Mutating a nanobody against a VRR-NUC domain protein

The target was a VRR-NUC domain-containing protein from a Caldilineaceae bacterium, possibly represented here by a single domain.

Target sequence: MPRRAAKVDANQNEIVRAIRDAYGPHTVLDLSAVGGGCPDLLIGVRGKNLFAELKTATGKLTNDQIHFHDRWQGQLCVARSLDEVLRIIEMETI

The site combined an exposed strand edge with a helix and short tail at the C-terminus. The nanobody's third complementarity-determining region (CDR3) paired with the strand, CDR1 and the framework lay against the helix, and CDR2 met the tail.

Starting nanobody: QVQLVESGGGLVQAGGSLRLSCAASGFTIKNLNSAWYRQAPGKEREWVAAITGRDGRTRYADSVKGRFTISRDNAKNTVYLQMNSLKPEDTAVYYCNVLGRRGNTVTGDYWGQGTQVTVSA

This is the structural model for those sequences.
Amino acid sequence: MPRRAAKVDANQNEIVRAIRDAYGPHTVLDLSAVGGGCPDLLIGVRGKNLFAELKTATGKLTNDQIHFHDRWQGQLCVARSLDEVLRIIEMETI
Amino acid sequence: QVQLVESGGGLVQAGGSLRLSCAASGFTIKNLNSAWYRQAPGKEREWVAAITGRDGRTRYADSVKGRFTISRDNAKNTVYLQMNSLKPEDTAVYYCNVLGRRGNTVTGDYWGQGTQVTVSA
């Protein structure tokens, strides 16, 4: 039973919980098991969808992630803290 | 190399007005989402107003709606906050925030050092 997405952040569950606390229960989808460079989260707030890649302070995008980010024509972000992800959500969903 | 510099703060009596400026250098703010935040002593930083990069849509915190106006001048690479009908509870350090982007990815944000606004009774 392989469950290791190579990029699952140790504090991801806390970030998901905080988003739901701030914006409601139907605002975030965990995609960390999808693979292929897919970002960790899809966030839906105020009629907008935003992919979010969660990284540690020093973490870098993998080659698969870079390829996904270069080709995806919708909104994406890279976030390295809870405060950053919440700020990006507020600003990108206006 | 990248810098945001706020200016325009100061001491003003209640009911007065101030206009804050946030001048960007080292990057272009056109098409970037921008916002003002403020932090009063002993309190958490709070969002005040935002303007979207492409279509210039704006949003305001309830506490400032109708009194504050955010705007952007792309030619001057500057974001503004016009503050009217100021109240003592508006006293805070005001910070400019701009979201950086590469293609369709927000990659992080930029902050200025802040400008103090003090509203006396």

All structures and binding changes described here were predicted by computation, and none was observed experimentally. Residues are numbered sequentially along each chain, without an antibody numbering scheme. Every step mutated the template, meaning the best nanobody so far, and residues belong to the nanobody unless assigned to the target.

1. The first step put isoleucine in place of Ala35 in CDR1, with methionine in place of Thr58 and leucine in place of Arg59 in CDR2. Ala35 had touched target Met91, Thr58 had grazed target Ile94, and Arg59 had rested against target Arg46 and Ile94. The combination was predicted to be neutral and was not kept. Ile35 met target Arg87, Met58 made no lasting contact, and Leu59 retained target Ile94. Relief of repulsion from target Arg46 may have been offset by losses elsewhere, including Asn33's hydrogen bond to target Met91.

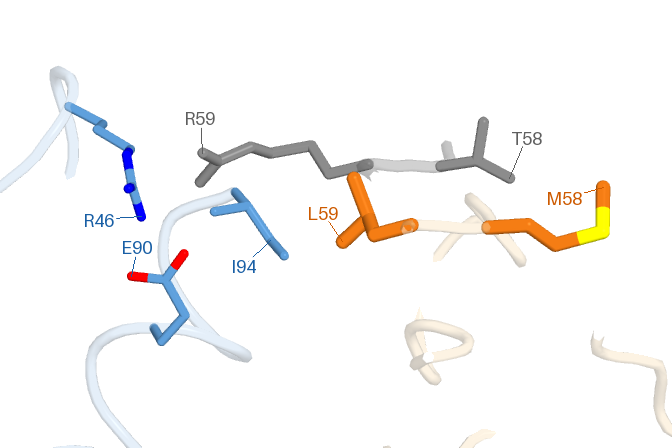
Leucine in place of Arg59 and methionine in place of Thr58 near target Arg46, Glu90 and Ile94, with old side chains gray, new ones orange and target residues blue. Only one of the repeated predictions is pictured each time, with dashes for its possible hydrogen bonds; only those that persist from model to model count as bonds in the text.

2. CDR3 received valine in place of Thr105 and glutamate in place of Asp109. Thr105 had hydrogen-bonded to target His69 and touched target Leu76 and Cys77, while Asp109 had formed a salt bridge with target Arg87. The variant ranked better and became the template. Val105 lay against target Leu76, and Glu109 kept the bridge while touching target Glu84. Asn104 exchanged its hydrogen bonds for one to the backbone of target Gln73. Valine may have suited the nonpolar strand surface, and the longer acid may have reached its partner more easily.

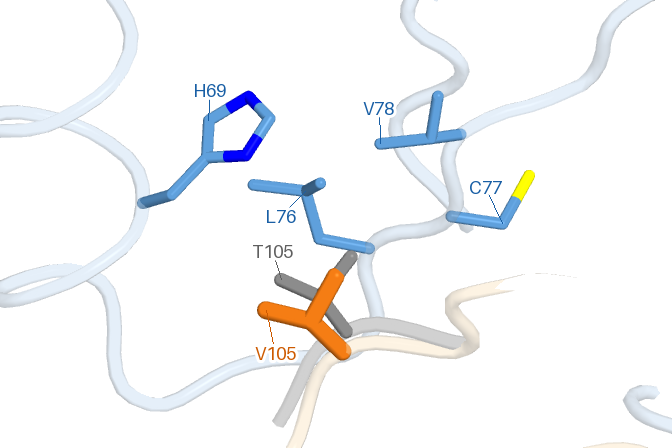
Valine in place of Thr105, beside target His69, Leu76, Cys77 and Val78.

3. Isoleucine in place of Lys30 and glycine in place of Asn31 altered CDR1 positions that had no persistent target contact. Computed binding stayed about level, and the template was retained. Neither new residue engaged the target, which probably explained the indifference.

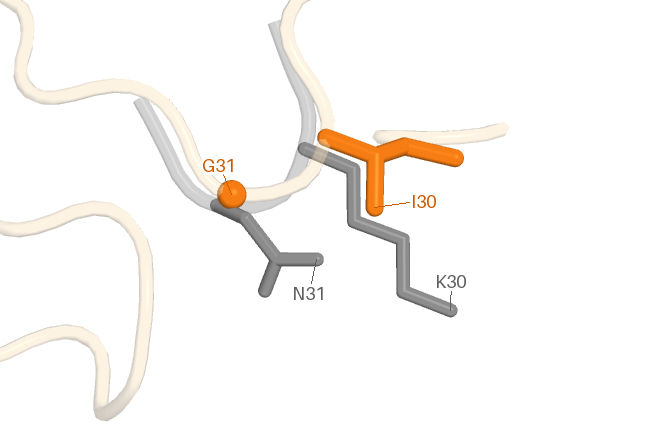
Isoleucine in place of Lys30 and glycine in place of Asn31, with no target residue near enough to draw.

4. This step combined tyrosine in place of Arg59 with methionine in place of Leu99 and histidine in place of Asn104, both in CDR3. Arg59 had touched target Ile94, Leu99 had nestled among target Ile88, Met91 and Glu92, and Asn104 had bonded to target Gln73. Computed binding went down sharply. Tyr59 kept its neighbor, His104 hydrogen-bonded to the backbone of target His69 and Trp72, and Met99 traded target Glu92 for Arg87. Thr52 and Arg57 lost target Ile94. A disturbed fit along the helix and tail may have outweighed the new bonds.

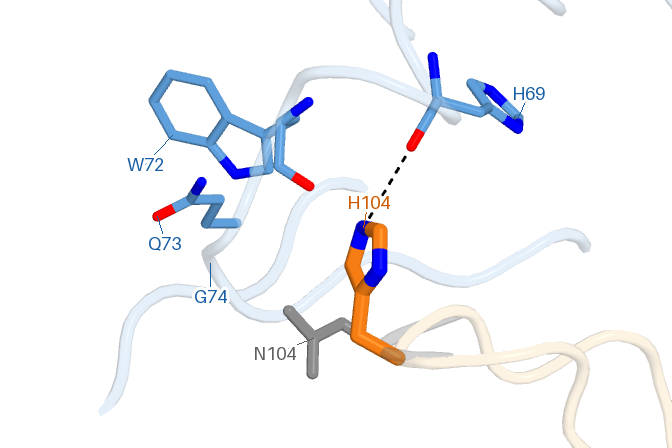
Histidine in place of Asn104, near target His69, Trp72, Gln73 and Gly74.

5. Glycine in place of Arg102 accompanied isoleucine in place of Val105 in CDR3. Arg102 had lacked a regular partner, whereas Val105 had touched target Leu76. The variant ranked far worse and could not be placed reliably on the target. Glycine might have loosened the loop, or isoleucine might have crowded the strand.

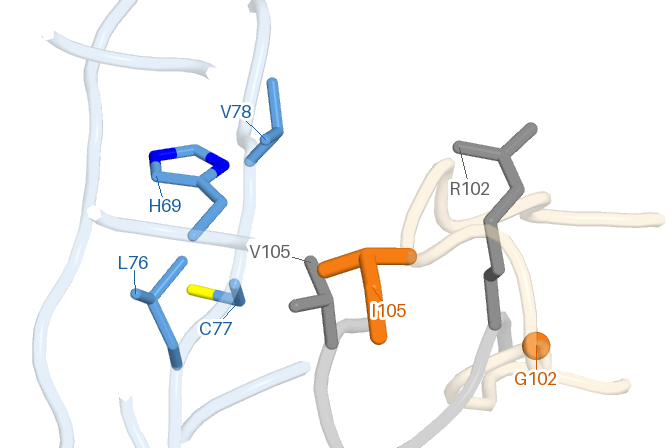
Isoleucine in place of Val105 and glycine in place of Arg102, laid onto the earlier design's pose near target His69, Leu76, Cys77 and Val78.

6. The mutations were tyrosine in place of Ala35, asparagine in place of Thr52 and glutamate in place of Arg59. Ala35 had contacted target Met91, and both CDR2 residues had contacted target Ile94. The set was predicted to be strongly deleterious. No dependable binding arrangement emerged, although an aromatic ring could plausibly have overfilled the space around alanine.

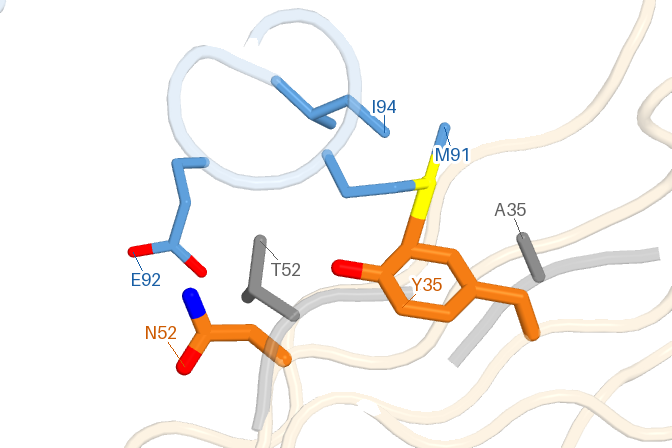
Tyrosine in place of Ala35 and asparagine in place of Thr52, with target Met91, Glu92 and Ile94.

7. Isoleucine was put in place of Arg59, a neighbor of target Ile94, and asparagine in place of Glu109, the salt-bridge partner of target Arg87. The result was far inferior by the score. Ile59 preserved its contact, but Asn109 touched only target Glu84. Loss of the charge pair was a likely cause, apparently uncompensated by new hydrogen bonds from Tyr37 to target Glu90 and from Asn104 to target Gly74.

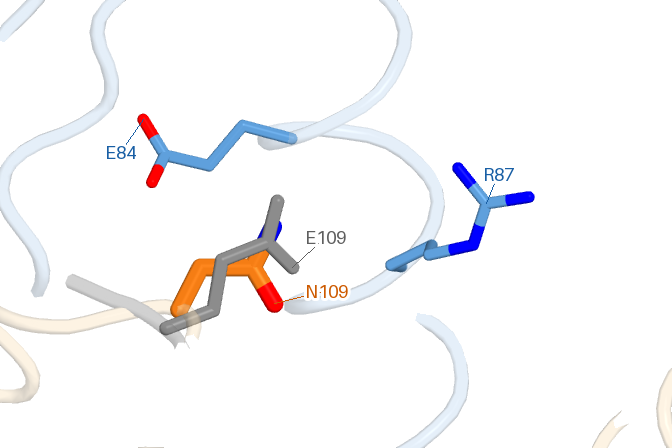
Asparagine in place of Glu109, near target Glu84 and Arg87.

8. Next came arginine in place of Asn33 in CDR1, with tyrosine in place of Leu99 and asparagine in place of Gly108 in CDR3. Asn33 had hydrogen-bonded to target Glu92 and the backbone of target Met91, Leu99 had leaned on the same helix, and Gly108 had skimmed target Glu84. Computed binding fell steeply, and the model found no trustworthy complex. Larger side chains at positions 33 and 99 may have left too little room for the helix.

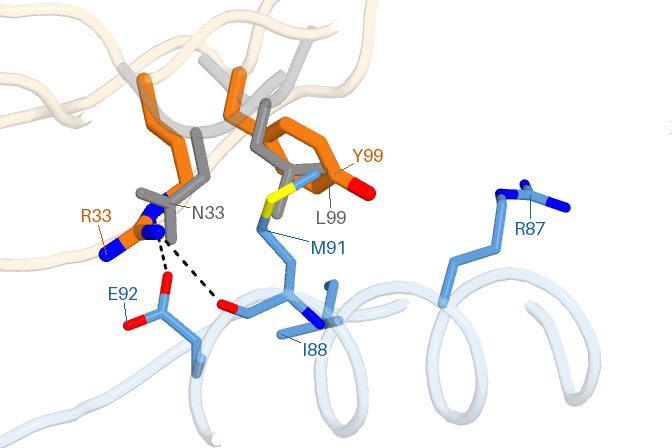
Arginine in place of Asn33 and tyrosine in place of Leu99, with target Arg87, Ile88, Met91 and Glu92.

9. CDR2 received proline in place of Ile51, which had brushed target Met91, and aspartate in place of Arg59, which had touched target Ile94. This variant ranked much worse, and its position on the target was uncertain. Proline lacks a backbone amide hydrogen and might have disrupted the nanobody's strand, though the aspartate could also have contributed.

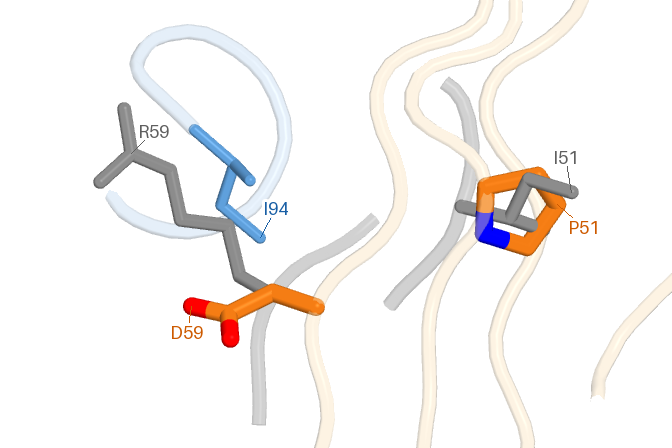
Aspartate in place of Arg59 and proline in place of Ile51, near target Ile94.

10. Glycine in place of Asp55 in CDR2 was combined with serine in place of Gly100 and valine in place of Thr107 in CDR3. Only Thr107 had reached the target, lightly touching its Val78. The set was predicted to be beneficial and became the template. Val107 merely grazed target Val78 and Glu84, and the other new residues stayed clear. Nearby, Asn104 gained a hydrogen bond to the backbone of target Gly74, and Val105 reached target Cys77. The benefit may therefore have come indirectly, through loop shape.

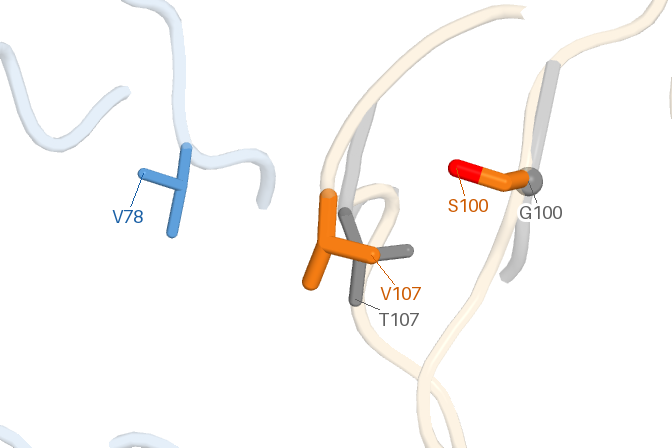
Valine in place of Thr107 and serine in place of Gly100, with target Val78.

11. This step put glycine in place of Asn31, which lay off the interface, and lysine in place of Arg57 in CDR2. Arg57 had hydrogen-bonded to the backbone of target Ile94 while sitting near the positive target Lys48. The variant ranked about the same and was set aside. Lys57 only brushed target Ile94, so losing the bond and losing the repulsion may have cancelled out.

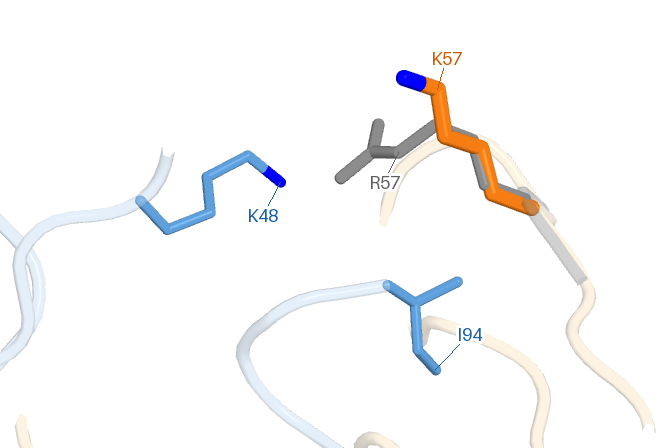
Lysine in place of Arg57, near target Lys48 and Ile94.

12. Serine in place of Thr28 and isoleucine in place of Lys30, both away from the target in CDR1, accompanied lysine in place of Arg57, the partner of target Ile94. The predicted effect was neutral, leaving the template unchanged. Lys57 again made only glancing contact, while Asn97 met target Met91. The arginine's hydrogen bond appeared dispensable.

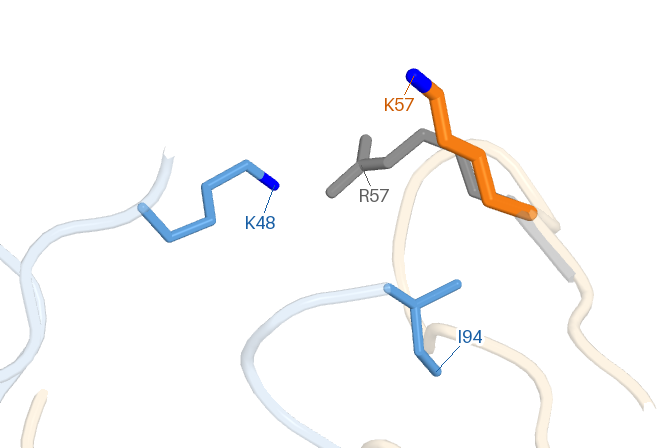
Target Lys48 and Ile94 beside lysine in place of Arg57.

13. Isoleucine in place of the noncontacting Lys30 was then paired only with lysine in place of Arg57, which had bonded to the target's tail. Computed binding was essentially unchanged, and the template stood. Here Lys57 remained near target Lys48 without the hydrogen bond, suggesting that neither the bond nor the repulsion mattered much.

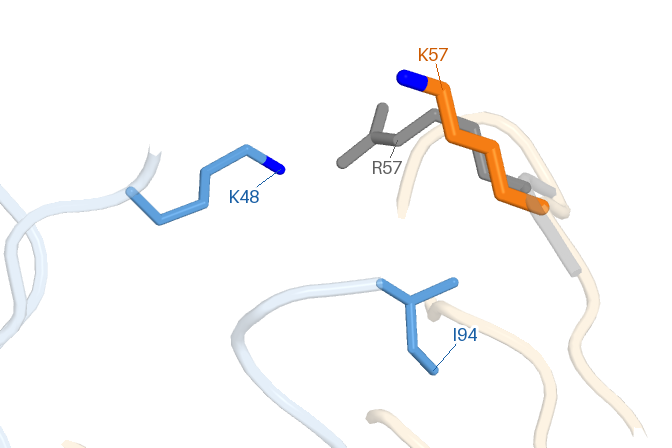
Lysine in place of Arg57, shown with target Lys48 and Ile94.

14. Lysine in place of Arg59 joined leucine in place of both Asn97 and Gly108 in CDR3. In this template Arg59 had touched target Arg46 and Ile94 and formed a salt bridge with target Glu90. Asn97 had grazed target Met91, and Gly108 had skimmed target Val78 and Glu84. The variant ranked worse. Lys59 kept the bridge, Leu97 settled against target Met91, and Leu108 found no partner, while Leu99 lost target Glu92. These contacts did not clearly explain the decline.

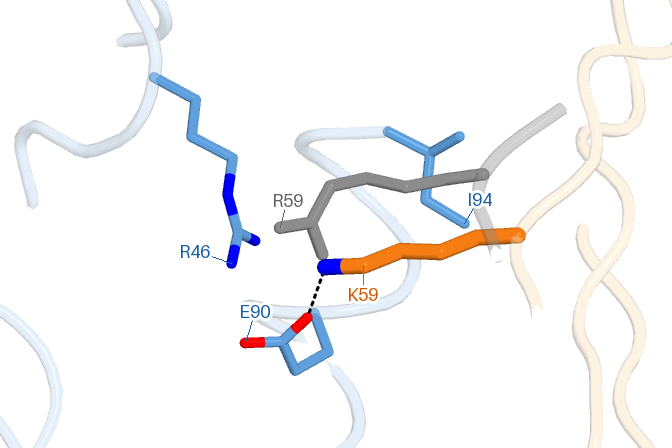
Lysine in place of Arg59, near target Arg46, Glu90 and Ile94.

15. The mutations were threonine in place of Ser34 in CDR1, tyrosine in place of Thr52 and asparagine in place of Gly108. Thr52 had rested on target Ile94, Ser34 had brushed target Met91, and Gly108 had grazed target Val78 and Glu84. Together they were predicted to be highly deleterious. Tyr52 reached target Met91 as well as Ile94, the other new residues made only faint contacts, and Arg57 lost its hydrogen bond. The ring may have displaced CDR2 along the tail.

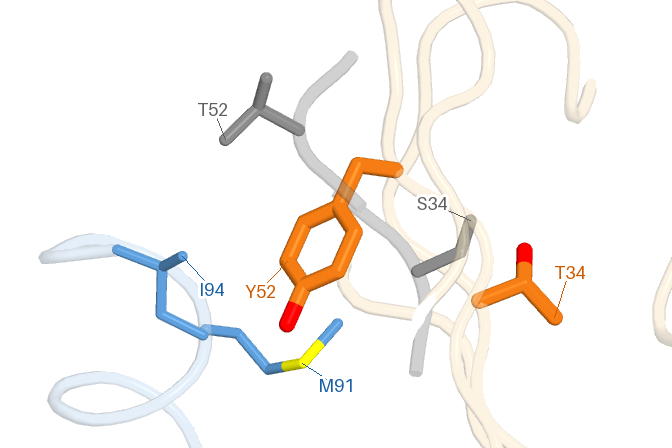
Tyrosine in place of Thr52 and threonine in place of Ser34, with target Met91 and Ile94.

16. Threonine in place of Val105 and aspartate in place of Glu109 restored the starting residues. Val105 had contacted target His69, Leu76 and Cys77, and Glu109 had paired with target Arg87. Computed binding dropped greatly. Thr105 regained its hydrogen bond to target His69 and Asp109 kept the salt bridge, but Leu99 lost target Ile88. As in step 2, nonpolar fit or the acid's reach seemed to outweigh a hydrogen bond, although the two mutations were never separated.

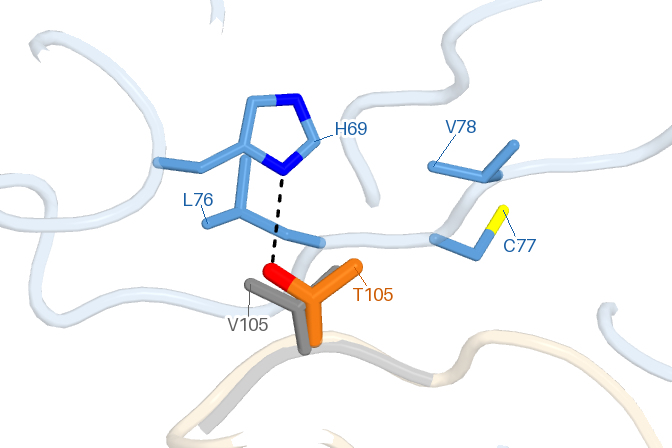
Threonine in place of Val105, beside target His69, Leu76, Cys77 and Val78.

17. Valine went in place of both Ser34 and Ala50, with serine in place of Gly108. Ala50, in CDR2, had touched target Ile94, while Ser34 had brushed target Met91 and Gly108 had skimmed target Val78 and Glu84. The variant was inferior by the score. Val50 added contact with target Met91, Val34 remained marginal, and Ser108 had no partner. Asn33 no longer lay against target Met91, nor Arg59 against target Ile94, so the added bulk may have displaced existing contacts.

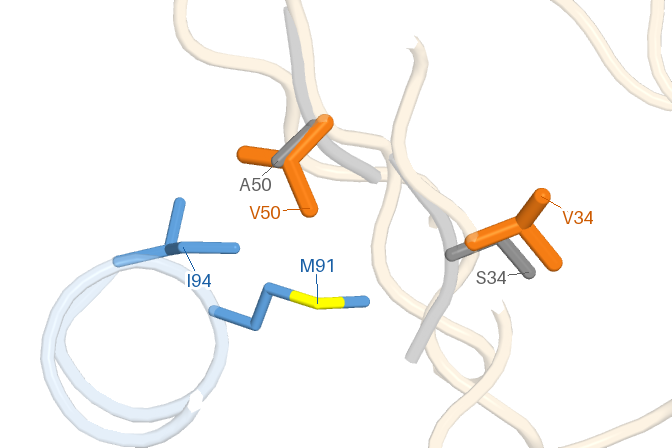
Valine in place of Ala50 and of Ser34, near target Met91 and Ile94.

18. Tryptophan in place of Ala50 and phenylalanine in place of Arg57 changed CDR2 residues that had both contacted target Ile94. The variant ranked far worse. Trp50 touched target Met91 and Ile94, but Phe57 made no lasting contact, Thr52 lost target Ile94, and Arg59 lost its salt bridge. Since Arg57's bond had seemed dispensable, crowding by tryptophan was a plausible cause.

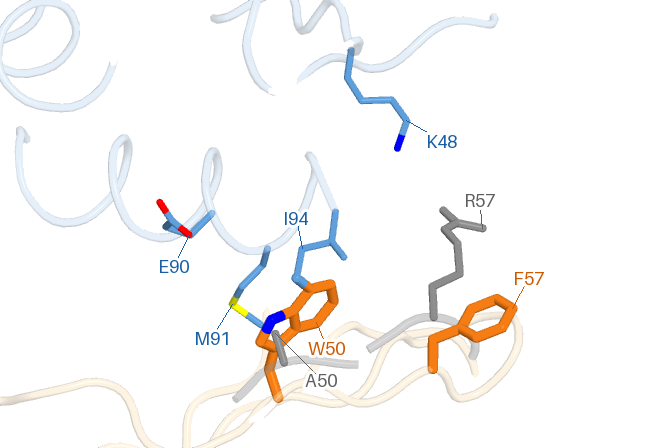
Tryptophan in place of Ala50 and phenylalanine in place of Arg57, with target Lys48, Glu90, Met91 and Ile94.

The best design was the template from step 10, carrying Gly55, Ser100 and Val107 together with Val105 and Glu109 from step 2. It ranked far better than the starting nanobody, and its interface was predicted with confidence.

Final nanobody: QVQLVESGGGLVQAGGSLRLSCAASGFTIKNLNSAWYRQAPGKEREWVAAITGRGGRTRYADSVKGRFTISRDNAKNTVYLQMNSLKPEDTAVYYCNVLSRRGNVVVGEYWGQGTQVTVSA

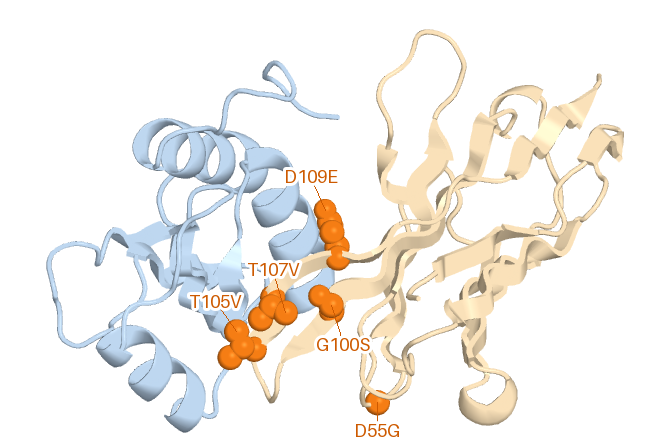
The final complex, with the target pale blue, the nanobody pale orange and side chains that differ from the start as orange spheres.

Along the target's strand, the predictions favored a compact, nonpolar CDR3 surface: Val106 paired its backbone with target Leu76 and Val78, and Val105 covered target His69, Leu76 and Cys77. Together with that valine they favored glutamate at position 109, bridging to target Arg87, which framework Tyr37 and Trp111 also contacted. Leu99 supplied an aliphatic surface for target Ile88 and Met91, and Asn33 a small amide for hydrogen bonds to target Met91 and Glu92. At the tail, small Ala50 and Thr52 accommodated target Ile94, while positive Arg59 paired with target Glu90.

Positions 28, 30 and 31 tolerated the mutations tried, and position 57 accepted lysine. The predictions disfavored combinations that put aromatic rings at positions 35, 50, 52 or 99, placed proline at 51 or an acid at 59, removed the charge at 109, or replaced Gly108. Because every step changed several residues, these preferences applied most securely to the combinations tested.